The target is a MaoC-like domain-containing protein from Pseudomonadota. Its binding site consists mostly of loops, with some helix and strand, and mixes hydrophobic patches with exposed backbone and positively charged side chains.

Target sequence: MSAIEMAFAESQKAIGREIGLSDWVLLNQARIDAFAAATLDRQWIHTAPEKAANTAFGGTIAHGFLTLSLAAHFAQTALPPSKGAVMSVNYGFDRIRFLAPVRSGARIRGRFILEQAVKRKPLELLRTYALSIEIEGMQTPAVKATWLGLTIFDD

Starting binder, a helical miniprotein of 90 residues: SDEEFQKRINKLFRLLEEIVEGYFSELKEGKKDEEDEDNKKKAKEVEEILEDLYPLFMQAVDIIAEGKATPETEKAAKKLVKELKEVLSN

The two are predicted to dock like this:
């Protein structure tokens, strides 16, 4: 059985199941400030702790895009590698929803449920994940997303 | 005043957070897991309310930053509190 056929068969058995849970990642102010600088999104709610302390958030919050951007790290550390794969591509998202603010100093992690796997071409396996980005100590997720990962195989 | 409006908005959004966290905490502890399909339906409805709620949190921050109070934001948030309580009481 080819590497892609084995990966496809393994994925089909896992449909609907949680297939990965990453370690916690700290979103401290230094990381938020670095992202603000990198993206030029320096809004005060992310970068000015004294001003943000007076808001409903009680302090600064991470950019929604910063929280989302950690999806690749969560996937790399939580999802099993596909044997025989030569490349993995972040193909895109069908849906992203931001549901809760992530306060500076919080820890977040990614939880992956496999929703679909298809061989879209002879050497390409497209997987659809339900990604939930969780906040330590909270039940409300920060992000819910449908994430598309494309794995490319070598014959 | 803007400070009093801000305090009402902060209190309202903290209340919303408490209601949602309380529901999911009870679900995780198994207190709400008895009728699985009913809890799945409620969880979906709560997530839909959160999709409306999060923009209101961000809008409230913008209102404060611009120094402009708007009754429409508070009214919308109060409506979501009512909807959430109704979903969770059934």
């Amino acid at each position: 059985m080819s590497a892609i056929e084995m990966a496809f068969a393994e994925s089909q058995k896992a449909i609907g199941r949680e297939i990965g849970l990453s370690d916690w990642v700290l979103l401290n102010q230094a990381r938020i400030d670095a992202f603000a600088a990198a993206t030029l999104d320096r809004q005060w709610i992310h970068t000015a702790p004294e001003k943000a302390a007076n808001t409903a958030f009680g302090g600064t919050i991470a950019h929604g895009f910063l929280t989302l951007s950690l999806a690749a790290h969560f996937a790399q550390t939580a999802l099993p590698p596909s044997k025989g794969a030569v490349m993995s591509v972040n193909y895109g998202f069908d849906r992203i929803r931001f549901l809760a603010p992530v306060r500076s100093g919080a820890r977040i992690r990614g939880r992956f449920i496999l929703e679909q796997a298809v061989k879209r071409k002879p050497l390409e396996l497209l997987r659809t994940y339900a990604l939930s980005i969780e906040i330590e100590g909270m039940q409300t997720p920060a992000v819910k997303a449908t994430w598309l990962g494309l794995t490319i195989f070598d014959d | 005043s803007d400070e009093e409006f801000q305090k009402r908005i902060n209190k309202l959004f903290r209340l919303l957070e408490e209601i949602v966290e309380g529901y999911f905490s009870e679900l995780k502890e198994g207190k709400k897991d008895e009728e699985d399909e009913d809890n799945k339906k409620k969880a979906k409805e709560v997530e839909e309310i959160l999709e409306d709620l999060y923009p209101l949190f961000m809008q409230a921050v913008d209102i404060i930053a611009e120094g402009k109070a708007t009754p429409e934001t508070e009214k919308a948030a109060k409506k979501l509190v009512k909807e959430l309580k109704e979903v969770l009481s059934n």

Every structure and outcome here is computed by a predictive model rather than measured.

On the binder's first helix, Asn10, Glu17 and Glu21 make polar contacts with the target. On the second, Glu47 and Glu51 form salt bridges, while a largely hydrophobic stripe from Leu50 to Ala65 covers target residues including Trp44, Phe57 and Leu99. Each variant makes swaps in the current lead, the best binder so far.

## Ser25, Glu51 and Met58

Is binding lower or higher after Ser25 to Val, Glu51 to Gln and Met58 to Ser?

Prediction: Lower, so the starting design stays the current lead. There, Glu51 forms salt bridges with target Arg95 and Arg97, Met58 rests against target Phe57 and Ile61, and Ser25 only grazes target Gln139. The variant cannot be placed reliably. Lost charge or lost hydrophobic bulk could each be responsible.

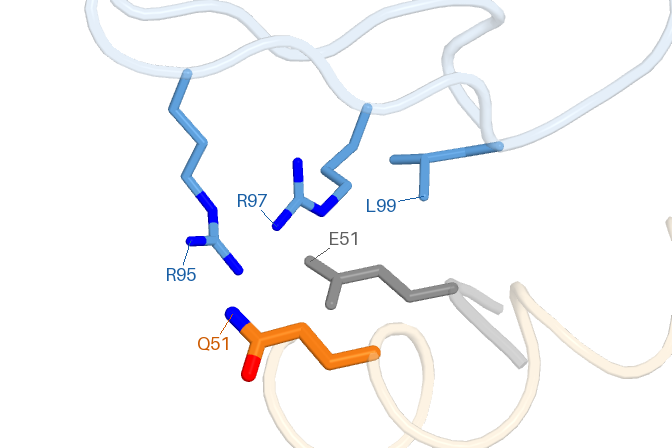
Glu51 to Gln, overlaid on the earlier pose, with the old side chain gray, the new one orange and target Arg95, Arg97 and Leu99 blue. Here and below, any dashes link polar atoms that lie close in one sampled model; the discussion ignores those that don't recur across predictions.

## Glu17

Is Glu17 to Asp harmful or helpful to the complex?

Prediction: Harmful, and the swap is dropped. Glu17 pairs with target Arg103. Asp keeps the charge but is one carbon shorter, so reach may matter, although the variant's pose is too uncertain to confirm this.

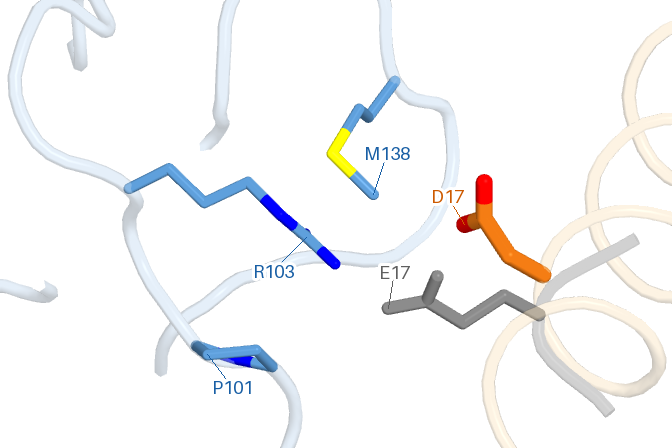
Glu17 to Asp on the earlier pose, with target Pro101, Arg103 and Met138.

## Phe24

Judge the Phe24 to Ser variant: does binding drop?

Prediction: Yes, it drops. The current lead keeps Phe24, whose ring lies against target Gln139. With Ser, no clear pose emerges, perhaps because a small polar residue packs poorly here and gives the helix little support.

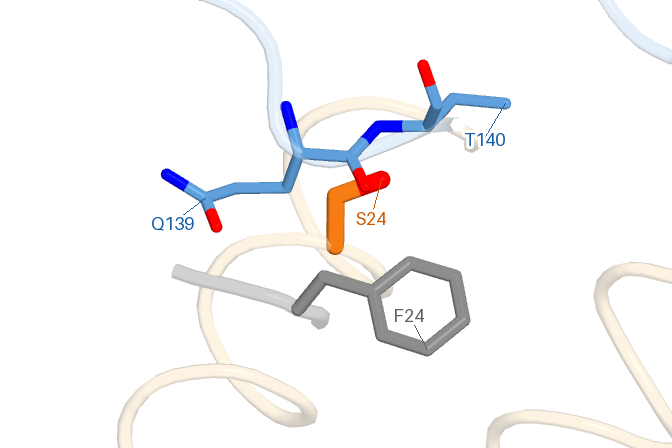
Phe24 to Ser on the earlier pose, with target Gln139 and Thr140.

## Glu21 and Glu51

Is binding lower or higher after Glu21 to Asp and Glu51 to Phe?

Prediction: Lower, and neither swap is kept. Glu21 hydrogen-bonds to the backbone of target Gln139 and Thr140, which Asp may struggle to reach. Phe cannot replace the salt bridges of Glu51. The new contacts are uncertain, and the two effects cannot be separated.

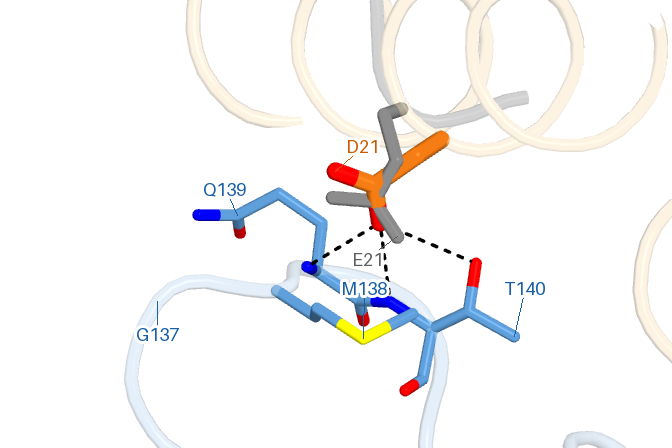
Glu21 to Asp beside target Gly137, Met138, Gln139 and Thr140.

## Glu47

Is Glu47 to Leu harmful or helpful to the complex?

Prediction: Harmful, so Glu47 stays. It lies along target Lys144 and forms a salt bridge with it. The Leu variant has no dependable placement, suggesting that this charge pair helps hold the starting pose.

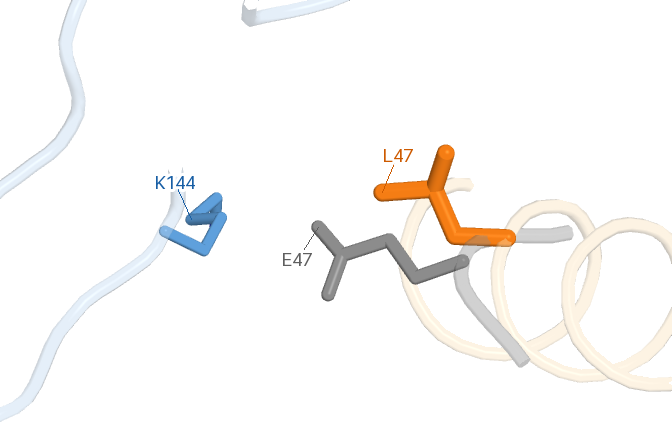
Glu47 to Leu on the earlier pose, with target Lys144.

## Glu51

Judge the Glu51 to Asp variant: does binding drop?

Prediction: Yes, it drops, and the swap is set aside. Glu51 bridges target Arg95 and Arg97 and touches target Leu99, whereas the contacts of Asp are unresolved. Charge alone seems insufficient without the longer side chain.

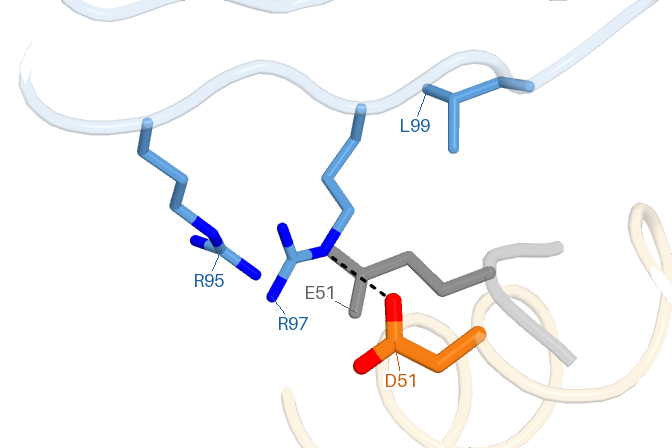
Glu51 to Asp near target Arg95, Arg97 and Leu99.

## Asn10, Val20 and Ala65

Is binding lower or higher after Asn10 to Ser, Val20 to Leu and Ala65 to Leu?

Prediction: Lower, leaving the current lead unchanged. Asn10 hydrogen-bonds to the backbone of target Asn54 and Ala56, Val20 brushes target Thr140, and Ala65 sits against target Trp44. Ser may be too short, or either Leu too bulky, but without a trustworthy pose the cause remains open.

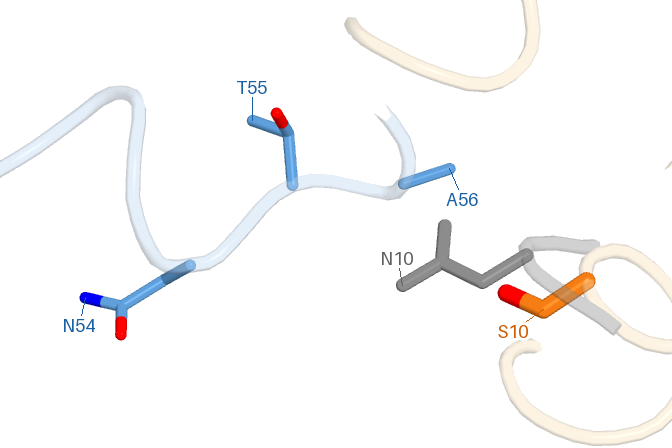
Asn10 to Ser beside target Asn54, Thr55 and Ala56.

## Asn10 and Phe24

Are Asn10 to Val and Phe24 to Thr harmful or helpful together?

Prediction: Harmful, and both are discarded. Val lacks the amide that Asn10 offers the target backbone, and Thr lacks the ring that meets target Gln139. Both also branch close to the backbone, which helices tend to disfavor. Any of these could explain why the variant finds no convincing fit.

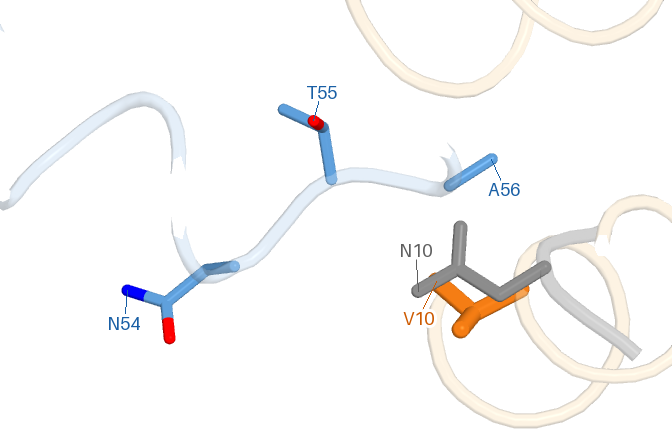
Asn10 to Val on the earlier pose, with target Asn54, Thr55 and Ala56.

## Glu21 and Phe24

Judge the variant with Glu21 to Ser and Phe24 to His: does binding drop?

Prediction: Yes, it drops, so neither carries forward. Both original residues contact target Gln139, and Glu21 also engages target Met138 and Thr140. The variant's placement is doubtful, plausibly because its hold on this loop is disturbed.

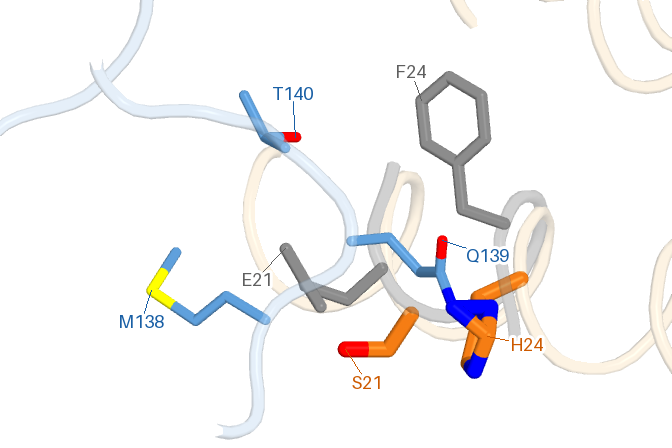
Phe24 to His and Glu21 to Ser near target Met138, Gln139 and Thr140.

## Glu21

Is binding lower or higher after Glu21 to Ser alone?

Prediction: Lower, and the starting design remains the current lead. This swap is enough by itself to leave the pose uncertain. The long, acidic Glu side chain is probably needed to accept hydrogen bonds from target Gln139 and Thr140.

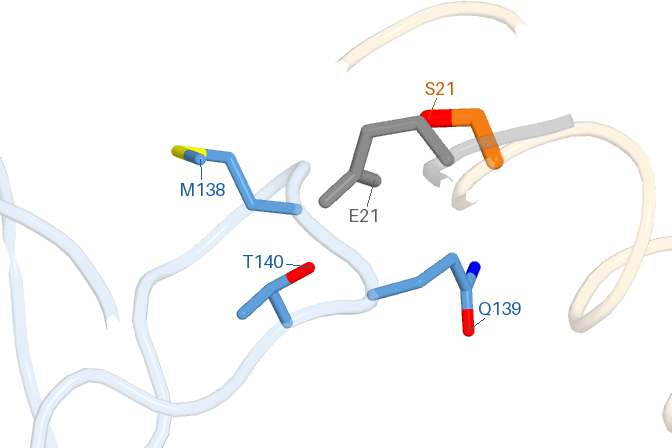
Glu21 to Ser beside target Met138, Gln139 and Thr140.

## Gln6

Is Gln6 to Ile harmful or helpful to the complex?

Prediction: Neither; it is roughly neutral and is not adopted. Gln6 only skims target Asn54, Thr55 and Ala56, and Ile makes no consistent contact. Binder Asn10 loses its hydrogen bond to target Asn54, while binder Val20 and Lys28 pick up target Thr140 and Gln139, respectively. These changes may offset one another.

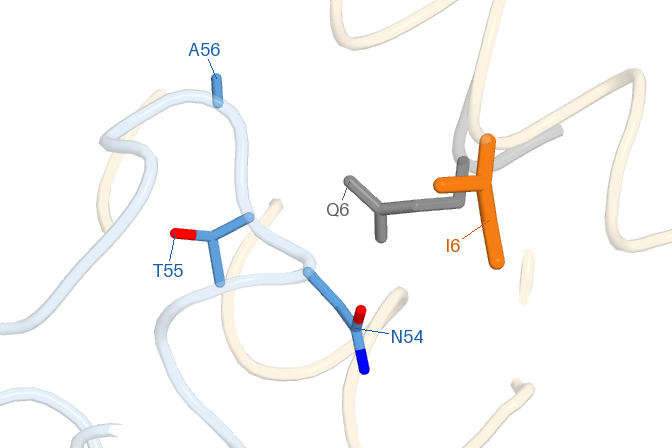
Gln6 to Ile near target Asn54, Thr55 and Ala56.

## Binder Phe57

Judge the Phe57 to Leu variant: does binding drop?

Prediction: No, it climbs sharply, and this becomes the current lead. The binder's Phe57 lies against the target's own Phe57, but Leu meets target Ala100 instead, and the pose shifts. On the first helix, Arg14, Glu17 and Val20 gain packing against target Ala56, Met138 and Thr140, respectively.

The smaller hydrophobic side chain probably lets the helices settle into a better fit. The predicted gain comes even though Glu47 loses its salt bridge to target Lys144, and Glu51 its bridge to target Arg95.

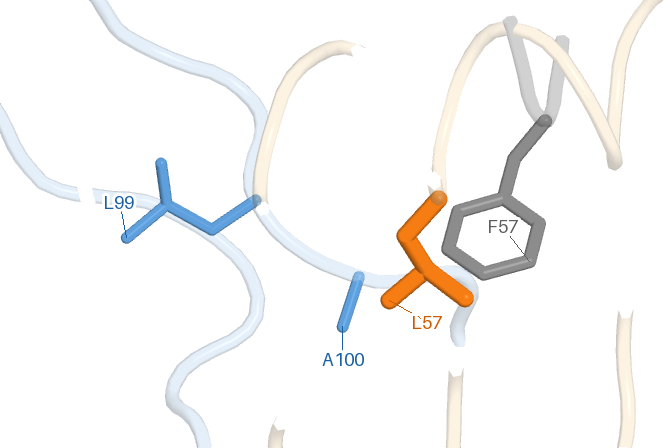
Phe57 to Leu near target Leu99 and Ala100, with the old binder laid onto the new pose.

## Arg14 and Val46

Is binding lower or higher after Arg14 to Leu and Val46 to Leu?

Prediction: Higher, and both join Leu57 in the current lead. Leu14 touches target Ala56 as Arg did, and an uncharged side chain may suit that small nonpolar residue better. Position 46 has no lasting target contact in either form, but could affect the binder's own packing. Binder Glu51 also regains its salt bridge with target Arg95. Neither swap can be credited alone.

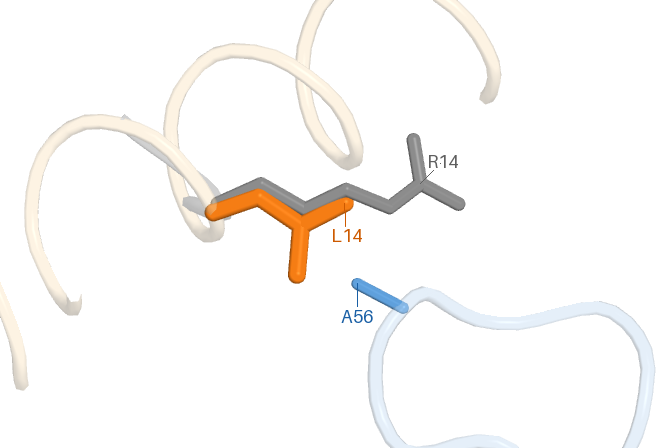
Arg14 to Leu beside target Ala56.

## Leu84

Is Leu84 to Lys harmful or helpful to the complex?

Prediction: Very harmful, so Leu84 stays. It sits on the third helix without any regular target contact, so interface contacts do not explain the result. The variant has no credible pose, possibly because a charge here disrupts the packing that supports the binding helices.

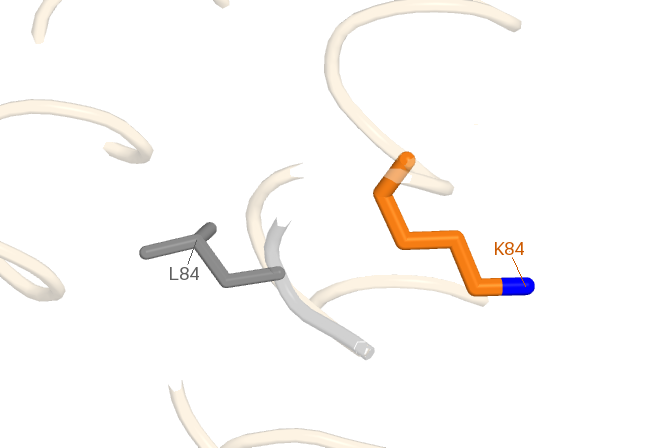
Leu84 to Lys on the earlier pose, with no target residue close enough to draw.

## Phe13 and Glu17

Judge the variant with Phe13 to Tyr and Glu17 to Tyr: does binding drop?

Prediction: Yes, it drops steeply, and both are rejected. Phe13 nestles among target Ala56, Phe57 and Pro101, contacts that Tyr13 gives up. Tyr17 trades the salt bridge to target Arg103 for a hydrogen bond to the backbone of target Leu99 and contact with target Ala100.

The pose shifts, restoring the pairing of Glu47 with target Lys144 but costing Asn10 its hydrogen bond to target Ala56. A hydroxyl in a nonpolar patch, the missing charge, or both may be responsible.

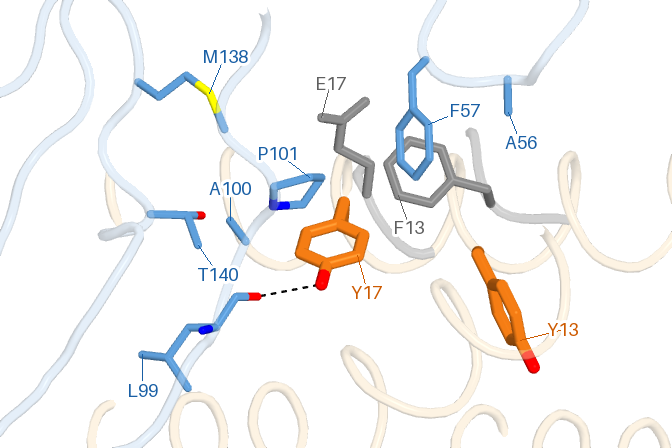
Glu17 to Tyr and Phe13 to Tyr among target residues including Ala56, Phe57, Leu99, Ala100 and Pro101.

## Leu57

Is binding lower or higher after Leu57 to Met?

Prediction: Much lower, so Leu57 is retained. Met touches target Phe57 rather than Ala100, as the binder's original Phe did, and the pose moves. Glu47 again pairs with target Lys144, while Glu17 and Val20 lose target Met138 and Thr140. This resembles the starting arrangement, suggesting that Leu's compact, branched shape matters beyond its hydrophobicity.

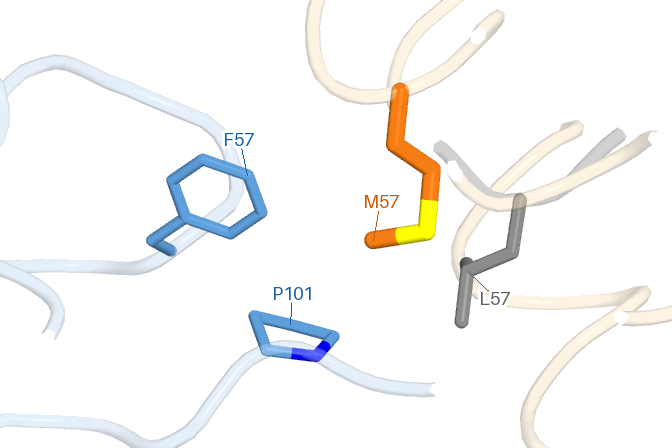
Leu57 to Met near target Phe57 and Pro101, with the old binder laid onto the new pose.

## Phe24, Gly30 and Asp36

Are Phe24 to Ala, Gly30 to Ala and Asp36 to Asn harmful or helpful together?

Prediction: Helpful, and all three enter the current lead. Before the swaps, Phe24 covers target Gln139, Thr140 and Pro141. Ala keeps only Gln139, while binder Tyr54 gains contact with target Thr140. Positions 30, in the first helix, and 36, in a loop, have no persistent target contact before or after.

Ala favors helices more than Gly or Ser does, which may help at both 24 and 30. However, the earlier Ser24 swap was made in a different design, and no swap here is tested alone.

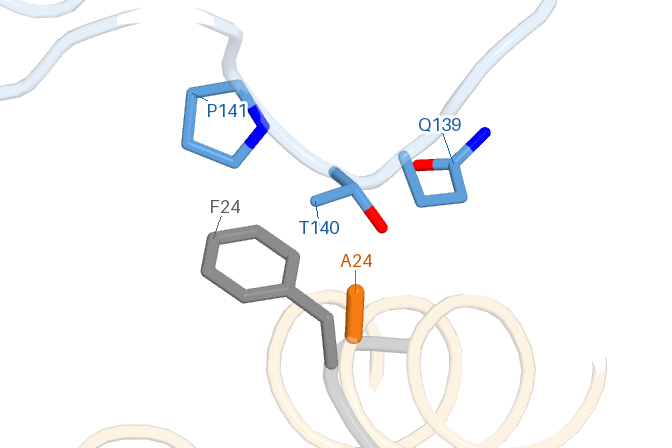
Phe24 to Ala beside target Gln139, Thr140 and Pro141.

## Tyr54

Judge the Tyr54 to Ser variant: does binding drop?

Prediction: No, it holds about steady, and the current lead keeps Tyr. Tyr54 contacts target Leu99 and Thr140, while Ser reaches only Leu99. The ring appears to add little in this pose.

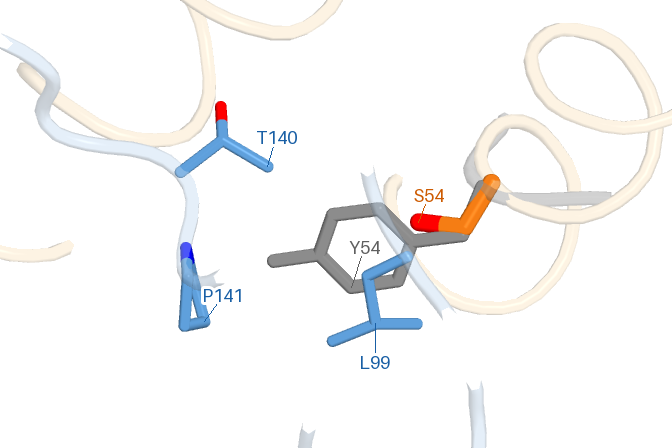
Tyr54 to Ser near target Leu99, Thr140 and Pro141.

## What does this target want from a binder?

The best design carries Arg14 to Leu, Phe24 to Ala, Gly30 to Ala, Asp36 to Asn, Val46 to Leu and Phe57 to Leu. Its interface is confidently modelled, and it is predicted to bind far better than the start.

Final sequence: SDEEFQKRINKLFLLLEEIVEGYASELKEAKKDEENEDNKKKAKELEEILEDLYPLLMQAVDIIAEGKATPETEKAAKKLVKELKEVLSN

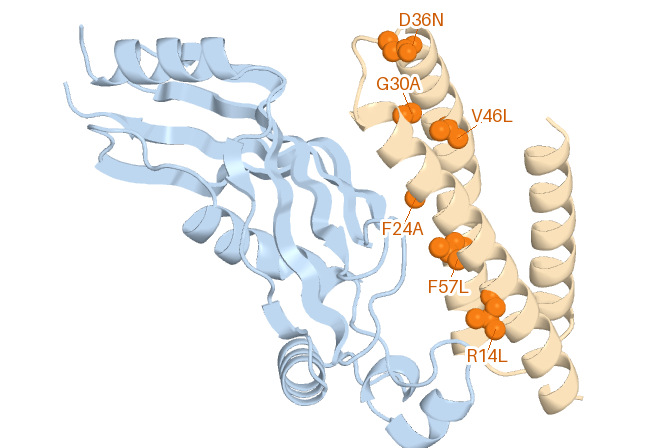
The whole final complex, with the target pale blue, the binder pale orange and side chains that differ from the start as orange spheres.

The predictions favor long acidic side chains at three binder positions: Glu17 for target Arg103, Glu21 for the backbone of target Gln139 and Thr140, and Glu51 for target Arg95. Binder Asn10 and Lys28 add hydrogen bonds to target Ala56 and Gln139, though neither is tested alone.

They also favor a well-fitted hydrophobic face, most clearly Leu at binder position 57 against target Ala100. Around it, binder Phe13 and Val61 meet target Phe57 and Pro101, binder Met58 covers target Leu99 and Ala100, and binder Leu14 and Val20 touch target Ala56 and Thr140. In the final pose, aromatic rings at binder positions 24 and 54 appear dispensable.

The predictions argue against shortening or neutralizing the three glutamates, placing Phe or Met at 57, putting Tyr at both 13 and 17, and introducing Lys at 84. Overall, they prefer a close fit of both helices to keeping every possible salt bridge.